A binder for this site on a YidB family protein from Pseudomonadota faces a mixed chemical problem. The surface is largely helical, with aromatic and aliphatic side chains among glutamines and acids, and its loops expose polar backbone. Covering the nonpolar groups can favor binding, but any polar group buried with them needs a partner to replace the water it loses.

The target sequence, possibly one domain of the protein, is MGLFDGLAGQMIGKILEQQGGTVGRLFAVAQDLVQQNGGLAGLLKKFQEAGFDEQVTSWLGDGENLPITQEQVLATIGQGPIADLAEKFGLSSEEISSGLAQWLPEAVNHLSENGKLID

The binder is a 120-residue nanobody whose starting sequence is QVQLQESGGGLVQPGGSLRLSCAASGSIRGINLMGWYRQTPGNQRELVATILLEHFTDYADSLKGRFTISRENAENTVYLQMNSLKPEDTAIYYCKYTALRLFGPGEDYWGQGTQVTVSS

The predicted pose of the binder on its target:
């Protein structure tokens, strides 16, 4: 029991590592969030409804991307859902909120053209 | 559907260097995470390095400093520069491509693998 449980724990750790370390795990979180919200457009609508329309608009545009803080990400997605993702992907809630705050403006800008998401 | 073509593997002496490349083609969409993994017989694939966009990188701790992942301007080709190679680096090296989709789940794609052999 103990040895087999230890090997199972090592296998789970290897599976999580195969998601690409911290960057890969954060990317998997983003995939899960996008899926839960019916796509990136749905996720961005959640940010707009939370009061961050100016930020979202800037990310979709050609100018400078306005920043979003990890606290604003946490407020938009919610502490509960972020804690669930943290457990699922082996990250802390802080790593998720901070990572999404760093990535989201650049990712949305990369996926957009002329103020609209491109598919 | 994405296709991955790895190249650059081969036989090298300890202390030598190799540069792997992985070109992605097909239905390339959106933001993608690309990376390199390696596998020895009887073991699971393990992380070597990943890159998101041009500069968000991760490395396996034991390989940091010897291996470098790169790509330019979010190109669909990533490179792994492997320096100071050791016999324990002998493995099949696989390229992985993962996409974030606007709608629906993302998909993972793996290359066929390229053999790297470091022999004394």

Residues are numbered sequentially along each chain, without an antibody numbering scheme. All structures and binding effects here are computed and would need testing by experiment. Each trial mutates the baseline, the best design so far.

## Trial 1: Positions 31 and 53

With proline in place of Ile31 in CDR1 and tryptophan in place of Leu53 in CDR2, the modelled interaction gets much weaker. In the baseline, Ile31 lies against the target's Phe27, Ala107, His110 and Leu111, and Leu53 against Glu106 and His110. The variant has no reliable placement. Proline's backbone constraint or tryptophan's bulk could be responsible.

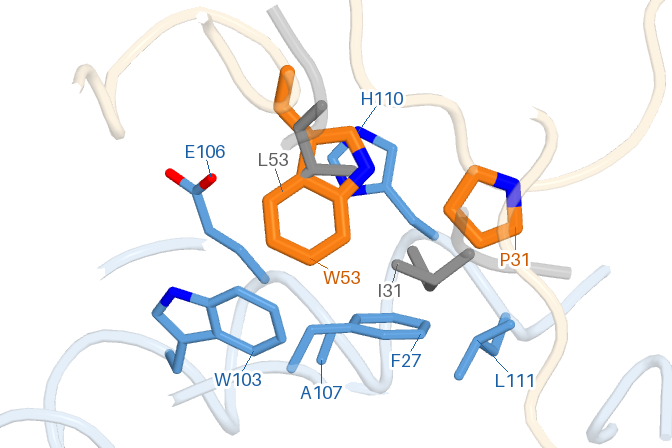
Proline in place of Ile31 and tryptophan in place of Leu53 near target Phe27, Glu106 and His110, with old side chains gray, new ones orange and target residues blue. In every panel, a dashed line is a polar contact in that particular model; the text follows the consensus of the predictions, so the two can differ.

## Trial 2: Position 52

Glutamine in place of Leu52 in CDR2 leaves predicted binding about the same. Leucine contacts the target's Phe27 and Trp103, whereas glutamine touches Val23 and Phe27 and hydrogen-bonds to Trp103. The binder shifts, gaining a backbone hydrogen bond from its Glu54 to target Glu106 but losing Thr50's bond to target Gly20. Gains and losses appear to cancel, and leucine stays.

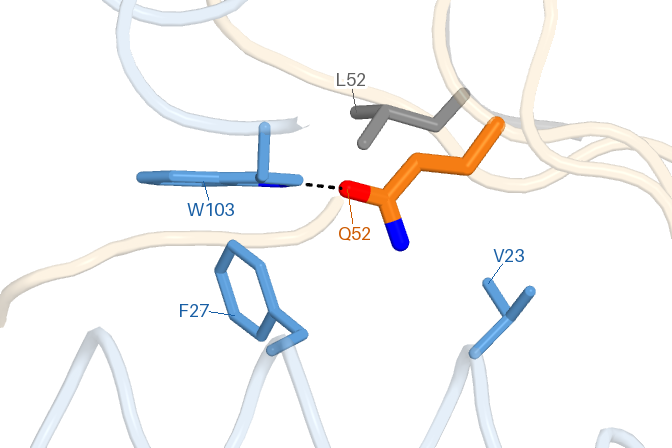
Glutamine in place of Leu52, with target Val23, Phe27 and Trp103.

## Trial 3: Positions 53 and 96

The predicted effect of serine in place of Leu53 and threonine in place of Lys96 in CDR3 is negative. Lys96 only grazes the target's Gln18, while Leu53 covers parts of Glu106 and His110. Serine may be too small to do the same, but the variant's position is uncertain and neither mutation is isolated.

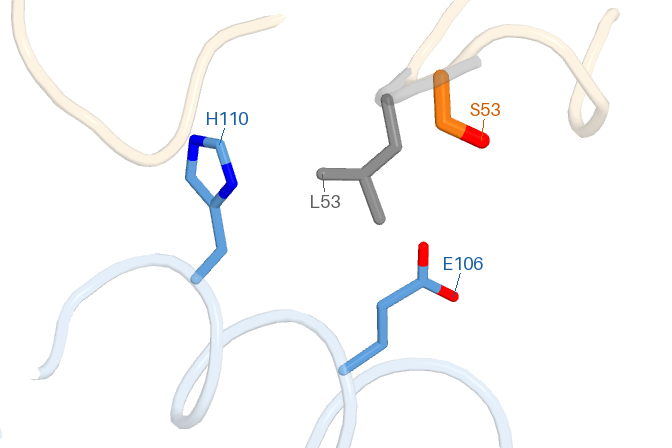
Serine in place of Leu53, overlaid on the baseline pose beside target Glu106 and His110.

## Trial 4: Positions 32, 53 and 105

Glycine in place of Asn32 in CDR1, asparagine in place of Leu53 and isoleucine in place of Pro105 in CDR3 make the modelled interaction far weaker. No dependable arrangement emerges. Of the three original residues, only Leu53 steadily touches the target, so its loss is a plausible cause. Adding glycine and removing proline could also loosen the loops.

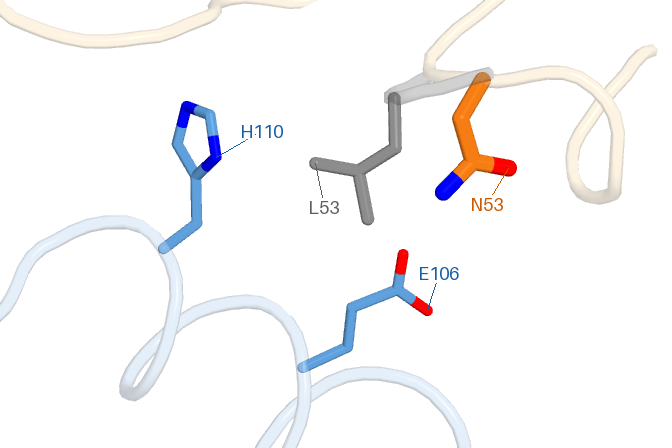
Asparagine in place of Leu53, overlaid on the baseline pose beside target Glu106 and His110.

## Trial 5: Position 52

Phenylalanine in place of Leu52 weakens the modelled interaction. The ring keeps the target's Trp103 and reaches Val23, but loses Phe27. As the binder shifts, its Leu102 trades target Asp119 for Phe27, and Thr50 loses its hydrogen bond to target Gly20. A rigid ring seems to fit this space less well than leucine.

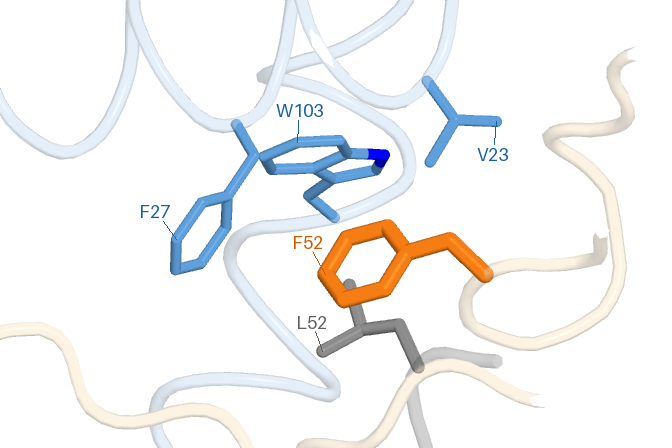
Phenylalanine in place of Leu52, with target Val23, Phe27 and Trp103.

## Trial 6: Position 52

Arginine in place of Leu52 has a strongly negative predicted effect. Leucine's contacts with the target's Phe27 and Trp103 give way to an unresolved binding mode. Arginine can stack on aromatic rings, but here the cost of burying its charge probably dominates.

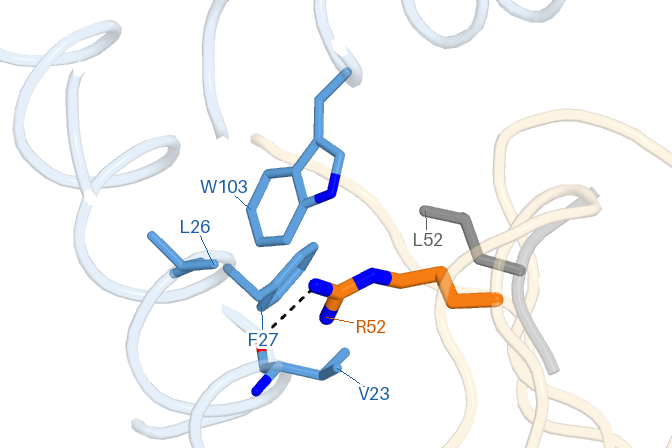
Arginine in place of Leu52, with target Val23, Leu26, Phe27 and Trp103.

## Trial 7: Positions 32, 33 and 52

The modelled interaction gets weaker with arginine in place of Asn32, isoleucine in place of Leu33 in CDR1 and phenylalanine in place of Leu52. Both leucines normally touch the target's Phe27, and the variant cannot be placed with confidence. Phenylalanine is unfavorable alone, so the other mutations need not be at fault.

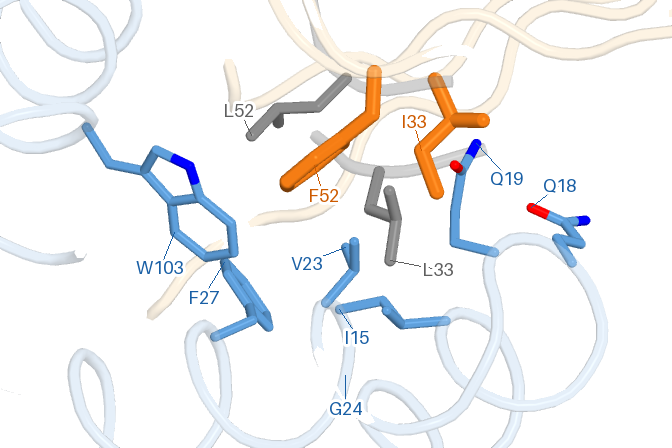
Isoleucine in place of Leu33 and phenylalanine in place of Leu52, near target Val23, Phe27 and Trp103.

## Trial 8: Positions 100 and 103

For valine in place of Leu100 and leucine in place of Phe103, both in CDR3, the predicted effect is negative. The shorter valine retains the target's Phe27 but no longer reaches Gln31. The binder's Leu103 meets target Gln35, where phenylalanine only brushed Gly38 and Gly39, and Thr50 leaves target Gly20. Reduced coverage of the helix may contribute.

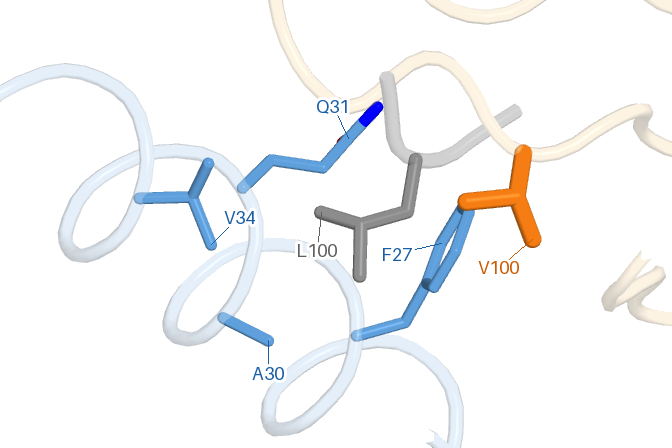
Valine in place of Leu100, with target Phe27, Ala30, Gln31 and Val34.

## Trial 9: Position 52

Aspartate in place of Leu52 sharply weakens predicted binding. No convincing pose remains, probably because a carboxylate is costly to strip of water beside the target's Phe27 and Trp103. Since neutral glutamine is tolerated and arginine is not, charge seems a greater obstacle here than polarity.

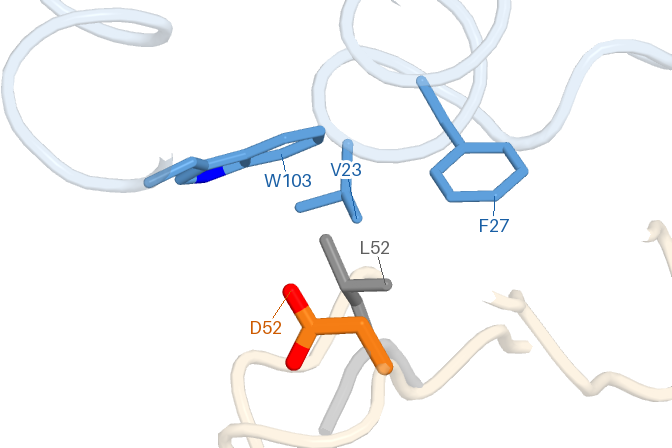
Aspartate in place of Leu52, overlaid on the baseline pose beside target Val23, Phe27 and Trp103.

## Trial 10: Positions 56 and 57

Methionine in place of Phe56 and valine in place of Thr57, both in CDR2, give a weaker modelled interaction. Phe56 rests against the target's Trp103, while Thr57 scarcely reaches Val23. Losing the aromatic pairing is the likelier cause, though the variant's uncertain placement leaves this open.

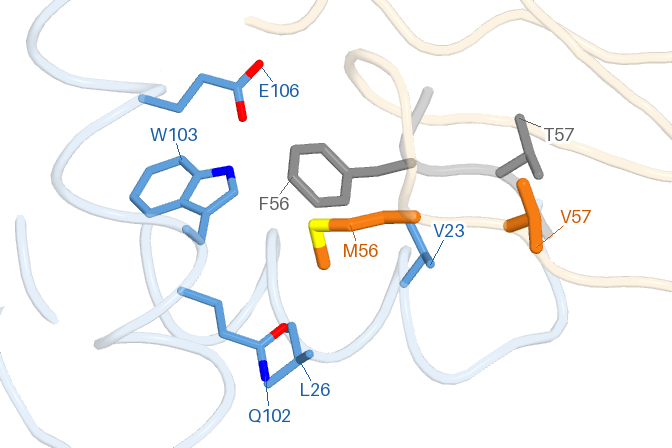
Methionine in place of Phe56 and valine in place of Thr57, near target Val23 and Trp103.

## Trial 11: Positions 57 and 108

Isoleucine in place of Thr57 and glutamate in place of Asp108 in CDR3 give a stronger modelled interaction. Position 57 still only skims the target's Val23, and position 108 has no steady contact in either form. The binder's Asp58 gains a hydrogen bond to the backbone of target Gly24, while Thr50 loses Gly20. The benefit may be indirect and cannot be assigned to either mutation. Both enter the baseline.

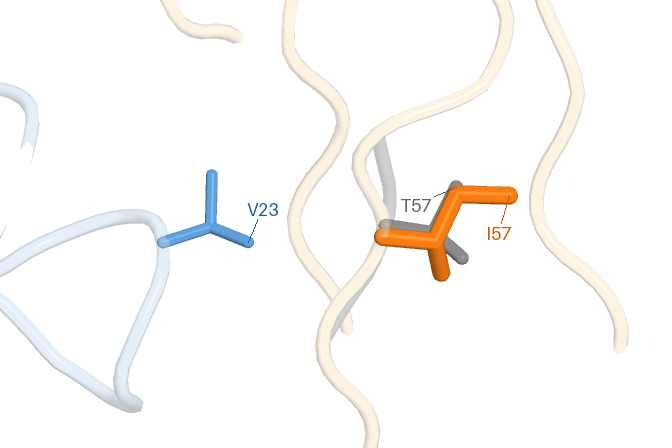
Isoleucine in place of Thr57, with target Val23.

## Trial 12: Position 100

The predicted effect of histidine in place of Leu100 is strongly negative. In the new baseline, leucine spans the target's Phe27, Ala30, Gln31 and Val34, whereas the variant finds no well-defined position. This mostly nonpolar patch may offer no partners for the imidazole nitrogens.

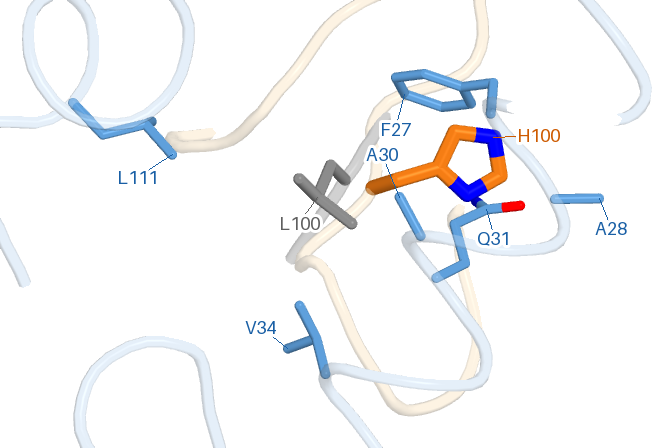
Histidine in place of Leu100, overlaid on the baseline pose near target Phe27, Ala30, Gln31 and Val34.

## Trial 13: Position 100

With phenylalanine in place of Leu100, the modelled interaction gets stronger. The ring keeps all of leucine's partners and also reaches the target's Leu111. The backbones of binder Arg101 and Gly104 gain hydrogen bonds to target Gln31. Given the histidine result, the advantage probably lies in a larger nonpolar surface, rather than in aromaticity alone. Phe100 is carried forward.

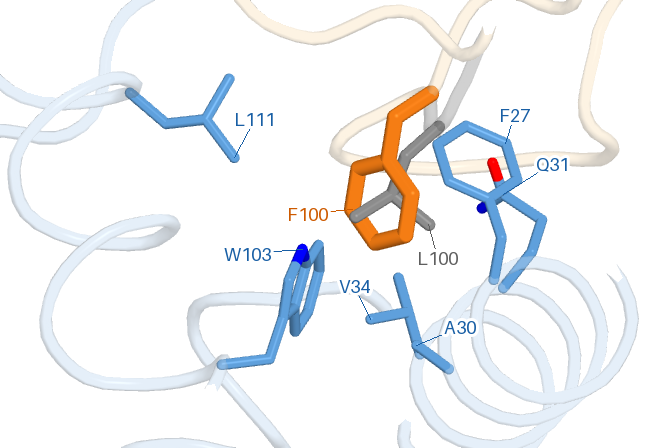
Phenylalanine in place of Leu100, with target Phe27, Ala30, Gln31, Val34 and Leu111.

## Trial 14: Position 55

Arginine in place of His55 in CDR2 makes no appreciable difference to predicted binding. A hydrogen bond to the target's Glu106 becomes a salt bridge, and binder Phe56 gains contact with target Gln102. Competition from water may leave the ion pair worth little more than the bond it replaces. The baseline is unchanged.

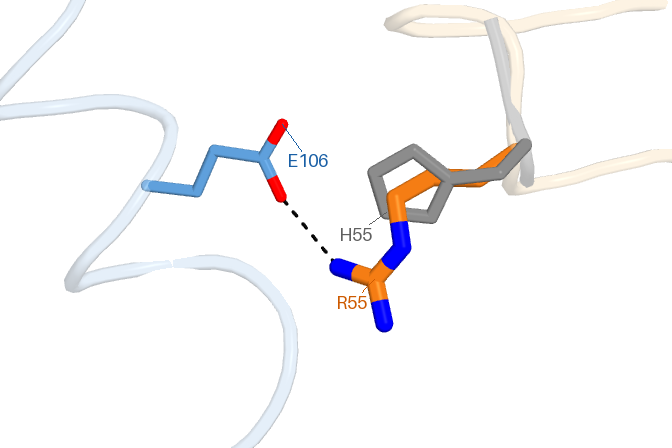
Arginine in place of His55, with target Glu106.

## Trial 15: Position 33

Valine in place of Leu33 makes the modelled interaction much weaker. It still touches the target's Phe27, and the only contact lost is between binder Leu102 and target Ile118. A shorter side chain may fit less snugly, but the contacts do not explain so large an effect.

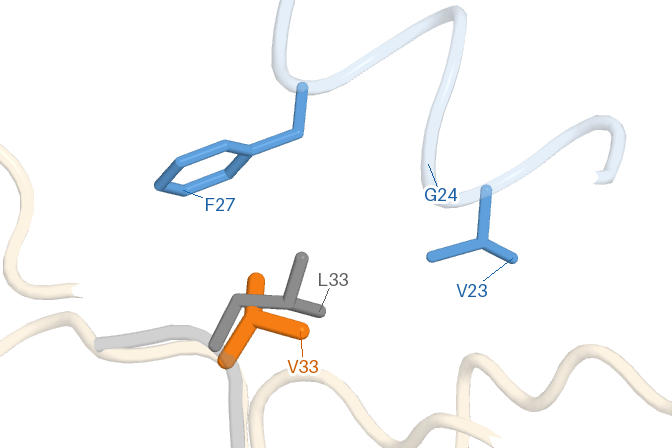
Valine in place of Leu33, with target Val23, Gly24 and Phe27.

## Trial 16: Positions 33 and 101

Together, phenylalanine in place of Leu33 and tryptophan in place of Arg101 in CDR3 have a large negative predicted effect. Phe33 adds the target's Val23 and Gly24 to the Phe27 contact. Trp101, however, makes no lasting contact, forfeiting arginine's salt bridge to target Asp119 and its backbone bond to Gln31. Binder Leu102 also loses target Ile118. These losses, or crowding at position 33, may outweigh new backbone bonds elsewhere.

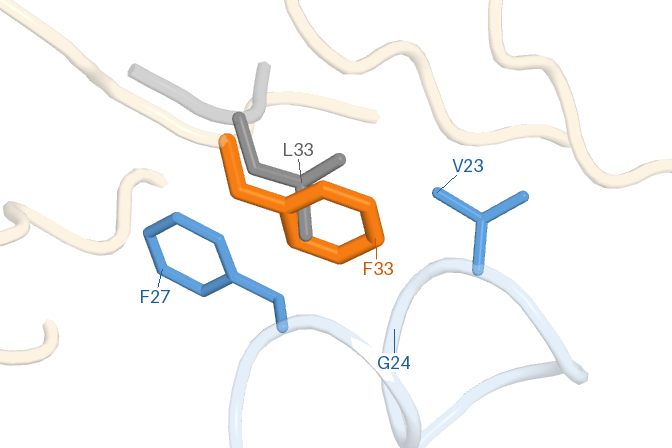
Phenylalanine in place of Leu33, with target Val23, Gly24 and Phe27.

## Trial 17: Positions 52, 55 and 106

The predicted effect is positive for methionine in place of Leu52, arginine in place of His55 and serine in place of Gly106 in CDR3. Methionine, flexible and uncharged, keeps the target's Phe27 and Trp103 while releasing Val23. Arg55 again pairs with target Glu106, and binder Phe56 again reaches target Gln102. Ser106 settles against target Gln31, which glycine hardly touched. Since arginine alone changes little, the gain probably involves methionine, serine or the combination. All three are kept.

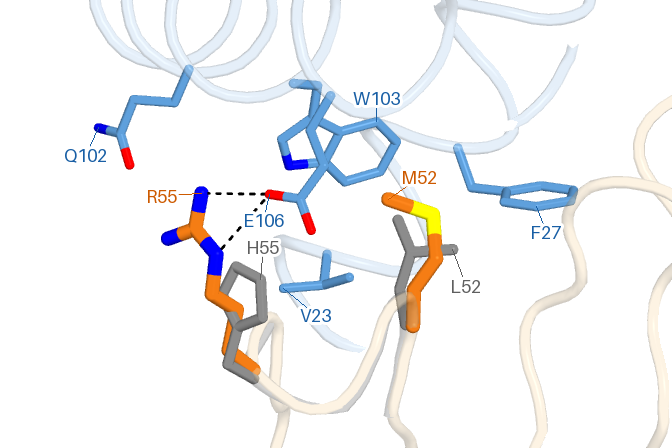
Methionine in place of Leu52 and arginine in place of His55, with target Phe27, Trp103 and Glu106.

## What the predictions favor

The best design combines Met52, Arg55, Ile57, Phe100, Ser106 and Glu108. Its interface is confidently modelled, and its predicted binding is far stronger than that of the starting nanobody.

Its sequence is QVQLQESGGGLVQPGGSLRLSCAASGSIRGINLMGWYRQTPGNQRELVATIMLERFIDYADSLKGRFTISRENAENTVYLQMNSLKPEDTAIYYCKYTAFRLFGPSEEYWGQGTQVTVSS

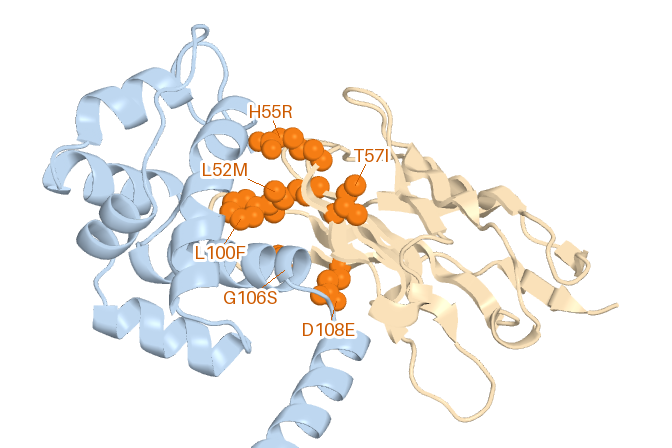
The final complex, with the target pale blue, the binder pale orange and side chains that differ from the start as orange spheres.

The predictions favor close nonpolar coverage of the target's Phe27 and Trp103. On the binder, this means phenylalanine at 100, leucine at 33 and a flexible, uncharged residue such as methionine or leucine at 52. Ile31, Leu53 and Phe56 extend that surface and seem worth keeping, although each is only replaced alongside other mutations. Leu102 covers the target's Leu111, Leu117 and Ile118.

Polar contacts complete the modelled interface. The binder's Asp58 hydrogen-bonds to the target backbone from Gly21 to Gly24, the CDR3 backbone engages target Gln31, and Arg101 pairs with target Asp119. Either histidine or arginine at 55 suits target Glu106.

The clearest things to avoid, according to these predictions, are a charge or phenylalanine at 52, histidine at 100 and valine at 33.